# Mutational analysis of a minibinder against a VRR-NUC domain-containing protein

The target is a VRR-NUC domain-containing protein from Bacilli.

Target sequence: MRESQFQKKVIDYLKSKNVWHVKYWAGSQFTKEGVPDILACIDGTFHGIELKTDIGKPSKLQLFNIKKIKESGGEAYILRPRDFEEWKGEWFLE

Starting binder sequence: QSKKSSSSNLPWNYNEPKTREEIYADGVEMIGEFLDELDREGYDPERDRQRVQDFLDILRDFARSNNVPDFEEDLISIFRRLLALRQ

Modelled complex:
Amino acid sequence: MRESQFQKKVIDYLKSKNVWHVKYWAGSQFTKEGVPDILACIDGTFHGIELKTDIGKPSKLQLFNIKKIKESGGEAYILRPRDFEEWKGEWFLE
Amino acid sequence: QSKKSSSSNLPWNYNEPKTREEIYADGVEMIGEFLDELDREGYDPERDRQRVQDFLDILRDFARSNNVPDFEEDLISIFRRLLALRQ
Repeated sequence: MRESQFQKKVIDYLKSKNVWHVKYWAGSQFTKEGVPDILACIDGTFHGIELKTDIGKPSKLQLFNIKKIKESGGEAYILRPRDFEEWKGEWFLE
Repeated sequence: QSKKSSSSNLPWNYNEPKTREEIYADGVEMIGEFLDELDREGYDPERDRQRVQDFLDILRDFARSNNVPDFEEDLISIFRRLLALRQ
């Protein structure tokens, strides 16, 4: 699955759960480097979600941002298509 | 659901300990990644001024967060020298 196809799948799921989210657009003079692709508020917790294909590798900047978000009390991680079902179960239990 | 995240069934966990040499290499790689991004967009010193300042703060935070404050000056020096080659 290409990353863009997976992004649509994740965003559609977040919409279906009425989760506040935004796709982070890099490349302006006011943006920070290595910020996760999707920022979301899930059950009152900040989530930084970096999307990769099953074979994609995160950059060191992305990994450092993940570390900083977690140190601040949020959640942040790499999400791959193979993780999608487990990710839904982890954060969206009813 | 617990706010403290010691329990996770996600397949990827980035809490693995690193040596000082690995931390330094990560810092240098972060510099390369940032500079590659600037090059890809066509670096403009005036347009990108705030991004450069923000990245300097990232390098300072990196040294502090990894408990290697002695790396800060060296990483910043490397970054400034490499950035200057693009001006």

All structures and binding changes described here are computed predictions rather than measurements.

## Round 1

The binder receives Asn13Tyr in a loop and Glu37Ile in helix 2, where the original residues only graze target Lys70 and Glu33, respectively. Following these mutations, the complex shows improved predicted binding, and the variant becomes the baseline. Tyr13 packs against target Leu63 and Ile37 against target Glu33. Added nonpolar contact and the removal of an acid near another acid may both contribute.

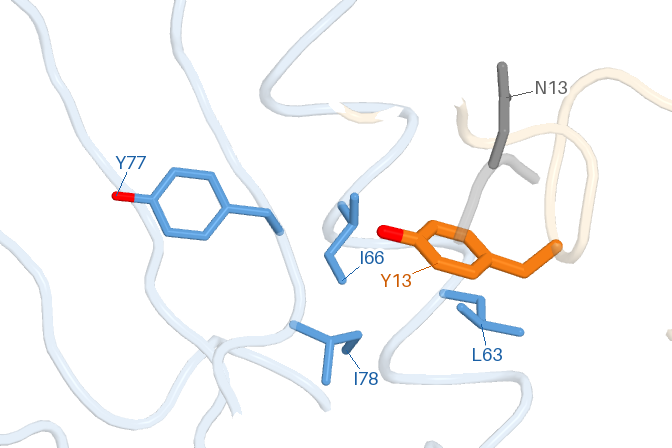
Asn13Tyr near target Leu63, Ile66, Tyr77 and Ile78, with the old binder laid onto the new pose (old side chain gray, new orange, target residues blue). In every panel, a dashed line is a polar contact in that particular model; the description keeps to bonds found in a majority of the models.

## Round 2

In binder helix 2, Asp26Thr replaces a salt-bridge partner of target Lys60, and Glu41Ala a residue that brushes target Gly27. The variant is predicted to bind about equally well, and the baseline stands. Thr26 still rests against Lys60, while Ala41 has no stable contact, suggesting that the salt bridge is dispensable.

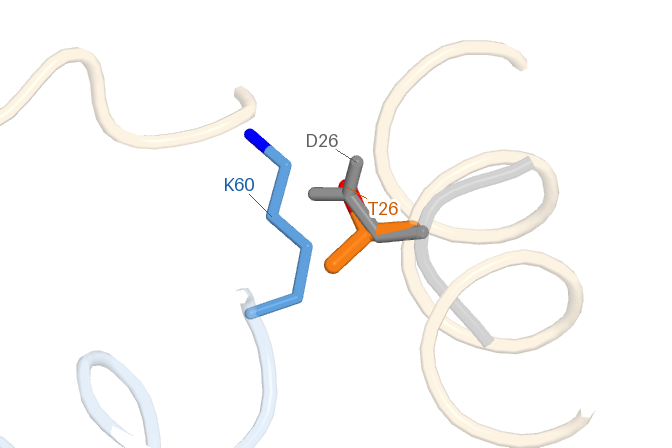
Asp26Thr beside target Lys60.

## Round 3

Ser2His and Lys3Ile alter the binder's N-terminus, where Ser2 has no stable contact and Lys3 grazes target Glu90. Swapped into the baseline, they do not alter predicted binding and are not kept. His2 brushes target Glu90 and Ile3 lies against target Trp91, contacts that apparently add little.

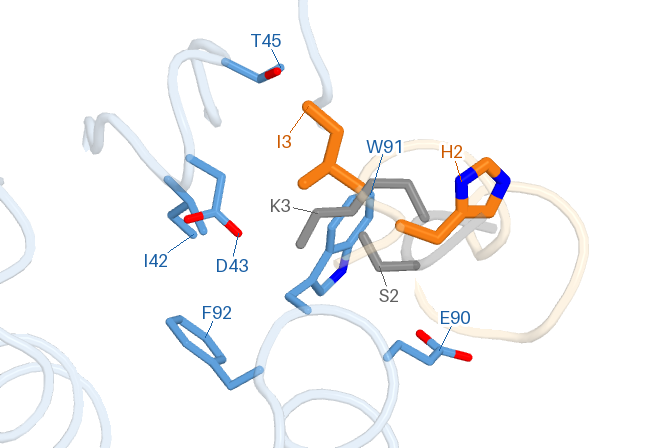
Lys3Ile and Ser2His near target Asp43, Glu90, Trp91 and Phe92.

## Round 4

Arg51Lys and Ile58Met lie in binder helix 3. Arg51 lines the target's Gly27–Gln29 loop, hydrogen-bonds to the Gly27 backbone and forms a salt bridge with target Glu33; Ile58 touches target Lys32 and Phe64. The pair merits attention because it improves predicted binding, and it joins the baseline.

Lys51 keeps the salt bridge but bonds to the backbone of target Ser28, while Met58 contacts target Leu61 and Phe64. Lysine may fit the loop better, and flexible methionine may suit the hydrophobic patch, but their effects are not separated here.

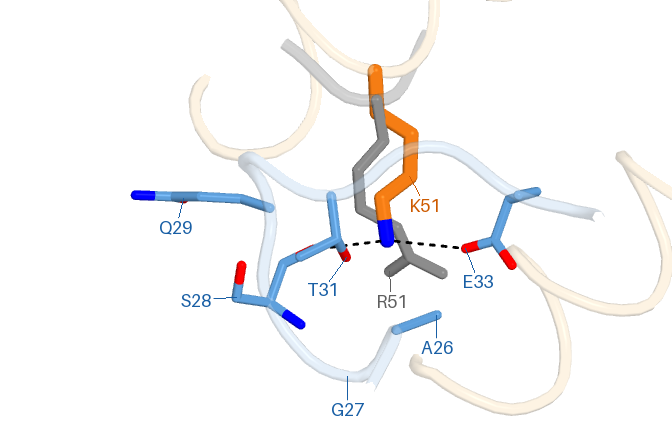
Arg51Lys beside target Gly27, Ser28, Gln29, Thr31 and Glu33.

## Round 5

Glu33Lys and Phe34Tyr alter binder helix 2. The binder's Glu33 lies along target Ser59–Leu61 and hydrogen-bonds to the backbone of Lys60 and Leu61, while Phe34 touches the target's own Glu33. Following these mutations, the complex shows severely impaired predicted binding, and both are discarded. The binder can no longer be placed reliably. A likely cause is that lysine cannot accept hydrogen bonds from backbone amides and brings positive charge toward Lys60, although Tyr34 may contribute.

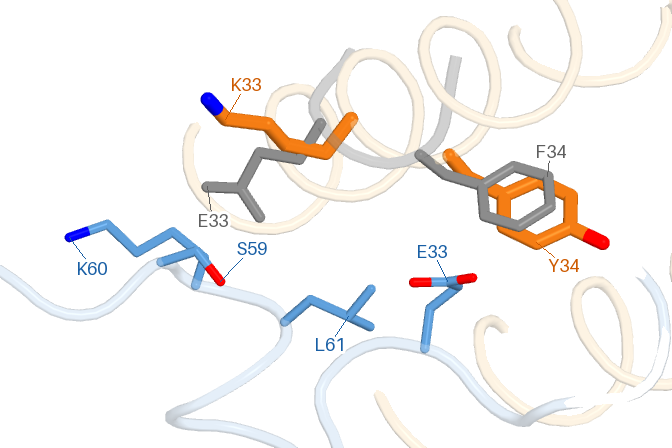
Glu33Lys and Phe34Tyr with target Glu33, Ser59, Lys60 and Leu61.

## Round 6

Met30Tyr changes a binder helix 2 residue seated against target Lys60, Leu61 and Phe64, and Lys51Pro changes the partner of target Ser28, Gln29 and Glu33. The variant is expected to bind far worse and is dropped. No dependable binding geometry emerges. Tyrosine may be too bulky for its site, while proline removes the charge and probably distorts helix 3.

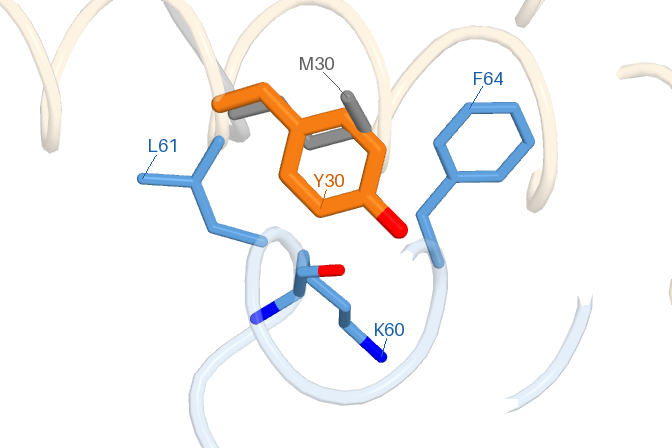
Met30Tyr near target Lys60, Leu61 and Phe64, with the variant laid onto the earlier design's pose.

## Round 7

Lys3Arg in binder helix 1 replaces a residue now without stable contact, and Asp48Tyr in helix 3 one that grazes target Gln29. Introduced into the baseline, they boost predicted binding and are retained.

Arg3 and Tyr48 only brush target Glu90 and Gln29, so their own contacts do not explain the gain. Elsewhere, binder Lys4, Leu10 and Pro11 meet target Trp91, Glu90 and Glu86, respectively, as Tyr13 leaves target Pro58 and Leu63 and Tyr14 leaves target Ile66. The benefit may come from this repositioned N-terminal segment.

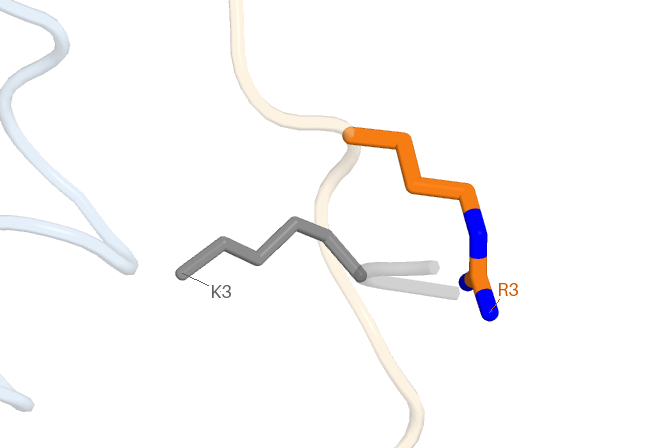
Lys3Arg, with the old binder laid onto the new pose and no target residue close enough to draw.

## Round 8

In binder helix 3, Arg47His changes a residue that grazes target Gln29, and Phe55Met one that rests on target Leu61. The pair does not move predicted binding and is not adopted. Both contacts persist, suggesting that Leu61 accepts either hydrophobic partner.

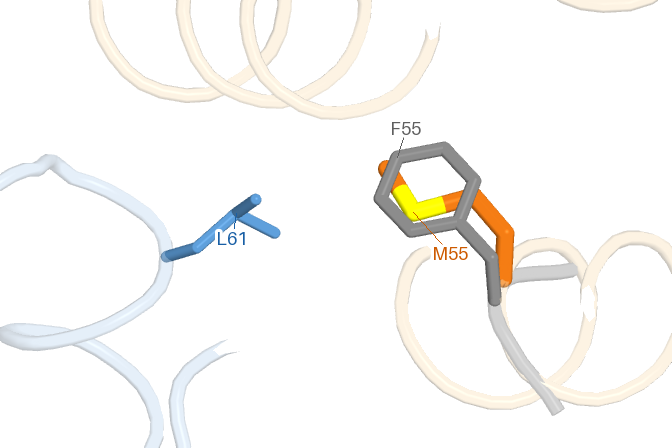
Phe55Met beside target Leu61.

## Round 9

Tyr43Asp alters a binder loop residue with no stable target contact. Ser65Lys alters a helix 3 residue that touches target Phe64 and hydrogen-bonds to target Lys68 and Glu71. Following these mutations, the modelled complex shows greatly impaired binding, and the baseline stands.

Lys65 forms a salt bridge with Glu71, but binder Leu10 and Pro11 lose contacts, and Trp12 loses its backbone hydrogen bond to target Ile78. Lysine may crowd Lys68, or Asp43 may unsettle the binder's fold.

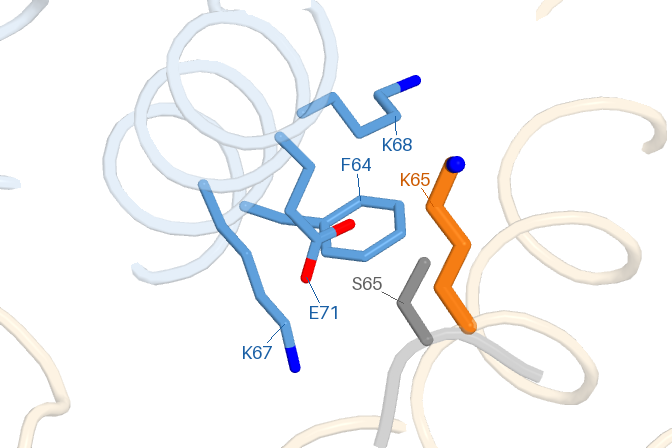
Ser65Lys among target Phe64, Lys67, Lys68 and Glu71.

## Round 10

Met30Tyr is now paired with Asp61Met in binder helix 3. Met30 contacts target Lys60, Leu61 and Phe64, and Asp61 also touches Phe64. The variant is predicted to bind far worse and is set aside. Its placement is uncertain, this time without a new proline, which strengthens the suspicion that tyrosine fits poorly at position 30.

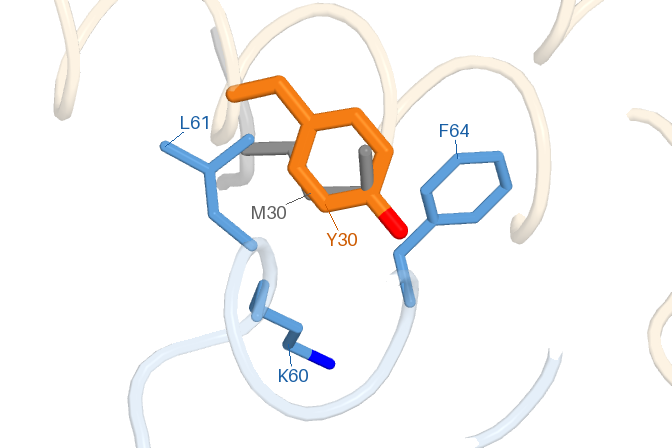
Met30Tyr with target Lys60, Leu61 and Phe64.

## Round 11

The binder receives Tyr13Ser and Met30Phe. Tyr13 at this stage hydrogen-bonds to target Glu75 and lies against target Tyr77 and Trp91, while Met30 covers target Lys60, Leu61 and Phe64. Swapped into the baseline, the mutations sharply impair predicted binding and are rejected. No reliable complex is obtained. A rigid ring at position 30 may be unable to follow the surface as methionine does, though losing Tyr13 could also matter.

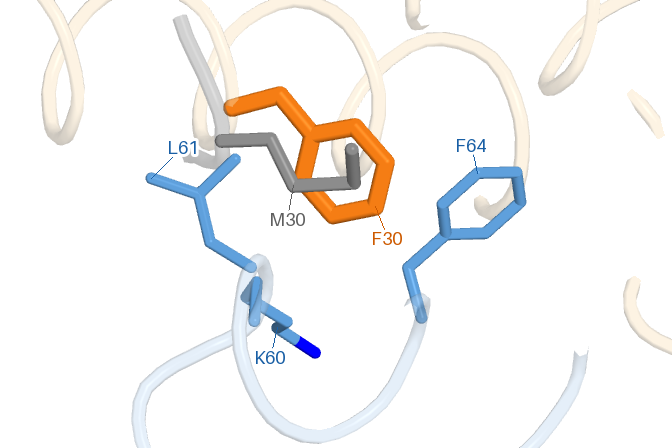
Met30Phe with target Lys60, Leu61 and Phe64.

## Round 12

Ser2Ala changes a binder residue without stable contact. Lys51Arg replaces a lysine that hydrogen-bonds to target Ser28, Gln29 and Thr31 and pairs with target Glu33. The combination impairs predicted binding and is not kept. Arg51 retains the salt bridge and reaches target Phe30, but loses the bonds to the Gln29 backbone and Thr31 side chain. Since Ala2 also lacks stable contact, arginine's broader head group is the likelier cause.

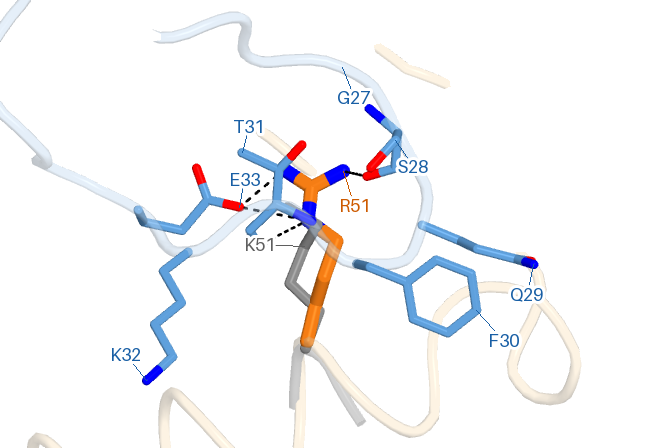
Lys51Arg beside target Ser28, Gln29, Phe30, Thr31 and Glu33.

## Round 13

Tyr13Ala removes the binder ring that meets target Glu75, Tyr77 and Trp91, while Lys51Arg again changes the partner of target Ser28, Gln29, Thr31 and Glu33. Following these mutations, the complex shows weaker predicted binding, and the baseline is unchanged. Ala13 has no stable contact, and Arg51 loses the same two hydrogen bonds as before. Either loss could explain the decline.

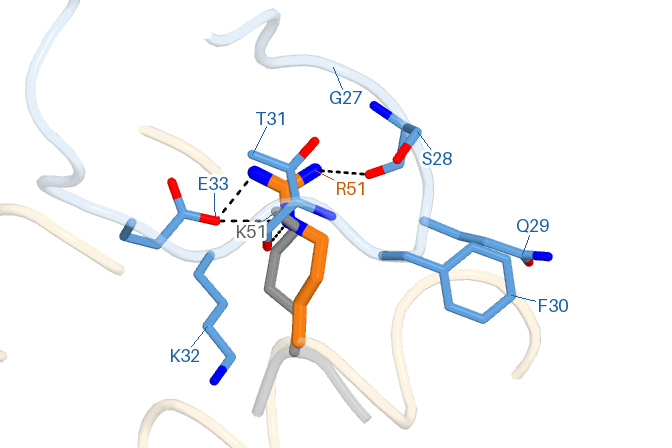
Lys51Arg against the target loop from Gly27 to Glu33.

## Round 14

Ser6Glu alters a binder helix 1 residue without stable contact, and Phe34Met a helix 2 residue resting on target Glu33. The variant is expected to bind better and becomes the baseline. Glu6 stays free of the target and Met34 keeps the Glu33 contact, while binder Pro11 gains target Asp83 and Glu41 gains target Gly27. Methionine may let helix 2 settle more closely, though an indirect effect of Glu6 is possible.

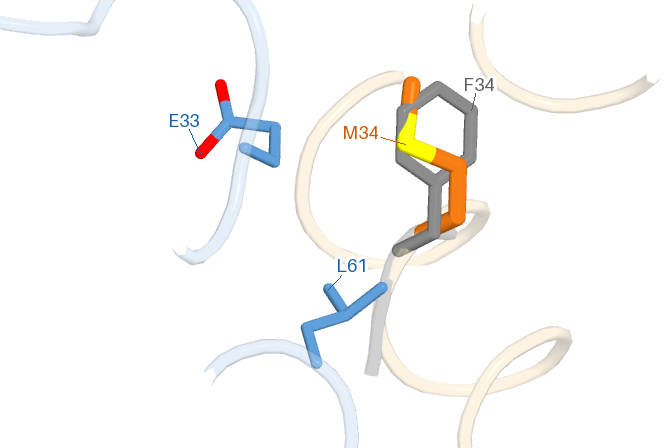
Phe34Met near target Glu33 and Leu61.

## Round 15

The binder receives Tyr13Gln and Glu41Phe. Tyr13 now lies against target Lys70 and Tyr77 and bonds to target Glu75; Glu41 touches target Gly27, near the like charge of target Glu33. Placed in the baseline, the mutations impair predicted binding and are discarded.

Gln13 only skims the target, Phe41 has no stable contact, and binder Trp12 loses its backbone bond to target Ile78. The tyrosine ring may help hold this binder loop in place.

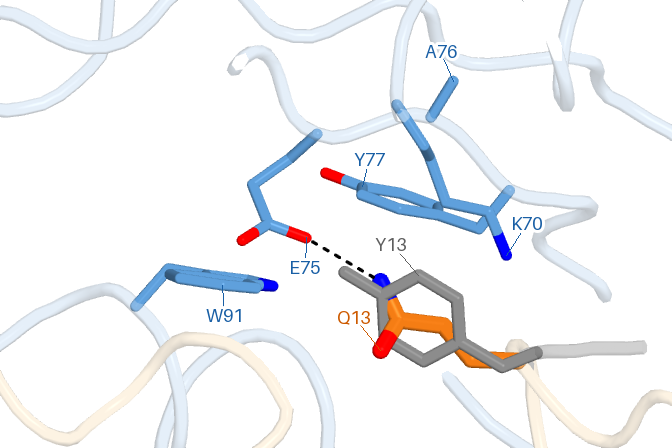
Tyr13Gln near target Lys70, Glu75, Tyr77 and Trp91.

## Round 16

Leu10Lys and Tyr13Arg add positive charge to the binder loop, where Leu10 touches target Glu90 and Tyr13 engages target Lys70, Glu75 and Tyr77. The pair is instructive because it weakens predicted binding, and it is not adopted. Lys10 forms salt bridges with target Glu86 and Glu90, and Arg13 with Glu90. These ion pairs, which must compete with water, apparently do not repay the lost packing and hydrogen bond.

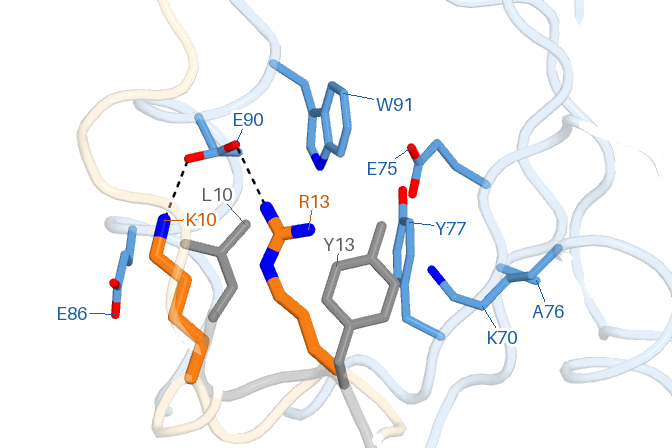
Tyr13Arg and Leu10Lys with target Lys70, Glu75, Tyr77, Glu86 and Glu90.

## Round 17

Lys18Asp reverses a binder loop charge near target Lys60, and Tyr48His changes a ring that now rests on target Gln29. Following these mutations, the complex shows impaired predicted binding, and the baseline stands. Asp18 finds no stable partner, while His48 still touches Gln29. The binder shifts, separating its Pro11 from target Asp83 and Glu86 and its Trp12 from target Tyr77. These losses may explain the decline, but the local contacts do not explain the shift.

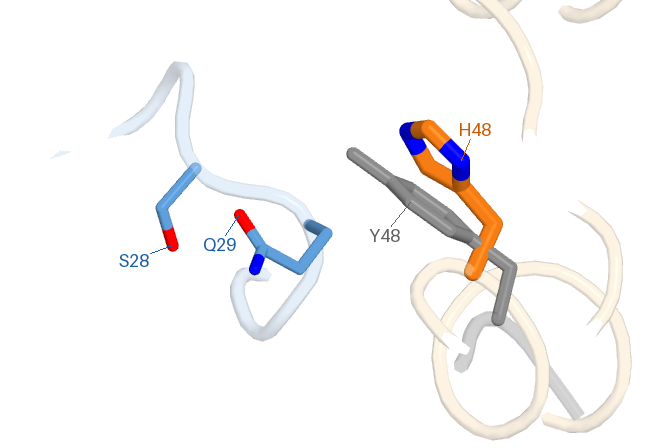
Tyr48His beside target Ser28 and Gln29.

## Round 18

Arg3Lys and Lys51Arg exchange basic residues in the binder. Arg3 lies against target Glu90, while Lys51 bonds to the backbone of target Ser28 and Thr31 and contacts target Gln29 and Glu33. The variant is predicted to bind far worse and is dropped.

Lys3 only grazes the target, and Arg51 keeps just the Glu33 salt bridge, with binder Arg47 taking over contacts at Ser28 and Gln29. Because charge is conserved, side-chain shape and hydrogen-bond geometry are the probable causes.

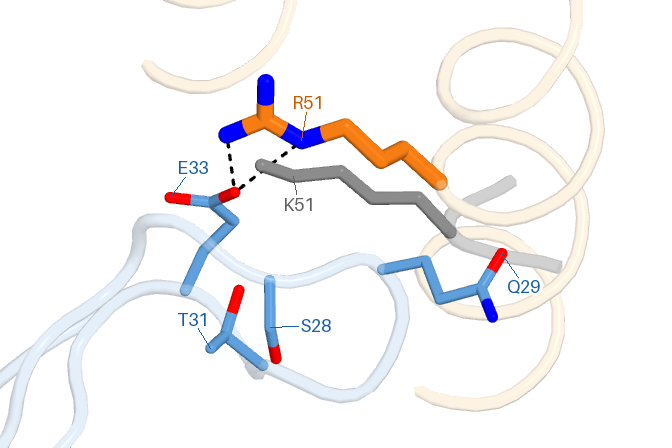
Lys51Arg with target Ser28, Gln29, Thr31 and Glu33.

## Round 19

In binder helix 3, Tyr48Ser and Met58Tyr replace residues resting on target Gln29 and Phe64, respectively. Swapped into the baseline, they greatly impair predicted binding and are rejected. Ser48 has no stable contact. Tyr58 leaves Phe64 for target Lys32 and Leu61, bonding to target Asn65 and the Glu33 backbone, while binder Lys51 loses its bond to target Thr31. The new polar contacts seemingly cannot replace those given up.

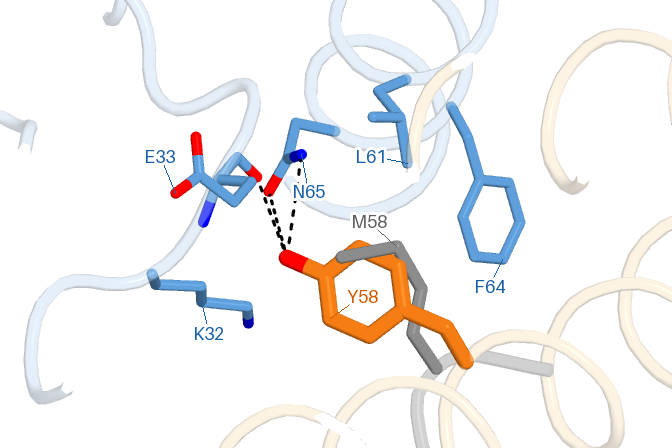
Met58Tyr among target Lys32, Glu33, Leu61, Phe64 and Asn65.

## The final design and the target's preferences

The best design is that of round 14, carrying Lys3Arg, Ser6Glu, Asn13Tyr, Phe34Met, Glu37Ile, Asp48Tyr, Arg51Lys and Ile58Met. It is predicted to bind far better than the starting binder, with a confidently modelled interface.

Final binder sequence: QSRKSESSNLPWYYNEPKTREEIYADGVEMIGEMLDILDREGYDPERYRQKVQDFLDMLRDFARSNNVPDFEEDLISIFRRLLALRQ

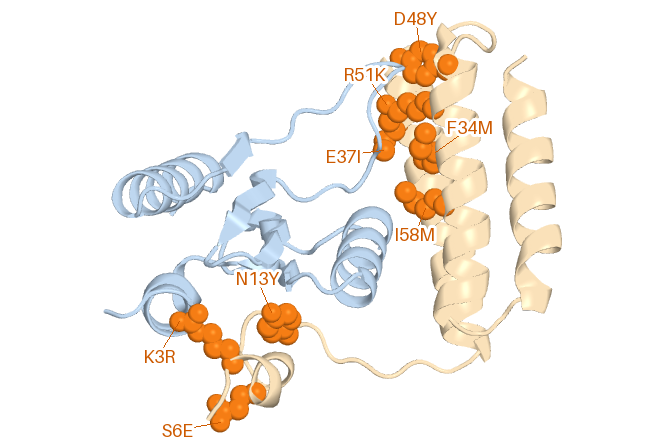
The final complex, with the target pale blue, the binder pale orange and side chains that differ from the start as orange spheres.

The predictions favor a binder that engages three target regions. The first, around target Leu61 and Phe64, takes hydrophobic cover from binder Met30, Phe55, Met58 and Phe62. Methionine appears well suited to positions 30 and 58 and tolerated at 55. At the edges, binder Glu33 accepts backbone hydrogen bonds, and the small, polar Ser65 bonds to target Lys68 and Glu71.

At the second, the target's Gly27–Glu33 loop, the predictions favor lysine at binder position 51, supported by Met34, Ile37 and Tyr48. Every variant restoring arginine at 51 has weaker predicted binding. The third, around target Tyr77 and Asp83–Glu90, receives the binder's Leu10–Tyr13 loop. Here the favored arrangement combines nonpolar packing, a backbone bond from Trp12 to target Ile78, and a tyrosine at 13 that both packs and hydrogen-bonds.

Because all mutations come in pairs, these single-position preferences remain inferences. Within that limit, the predictions argue against aromatic rings at binder positions 30 and 58, lysine at 33 or 65, arginine or proline at 51, and replacing Tyr13 or trading the loop's packing for additional salt bridges.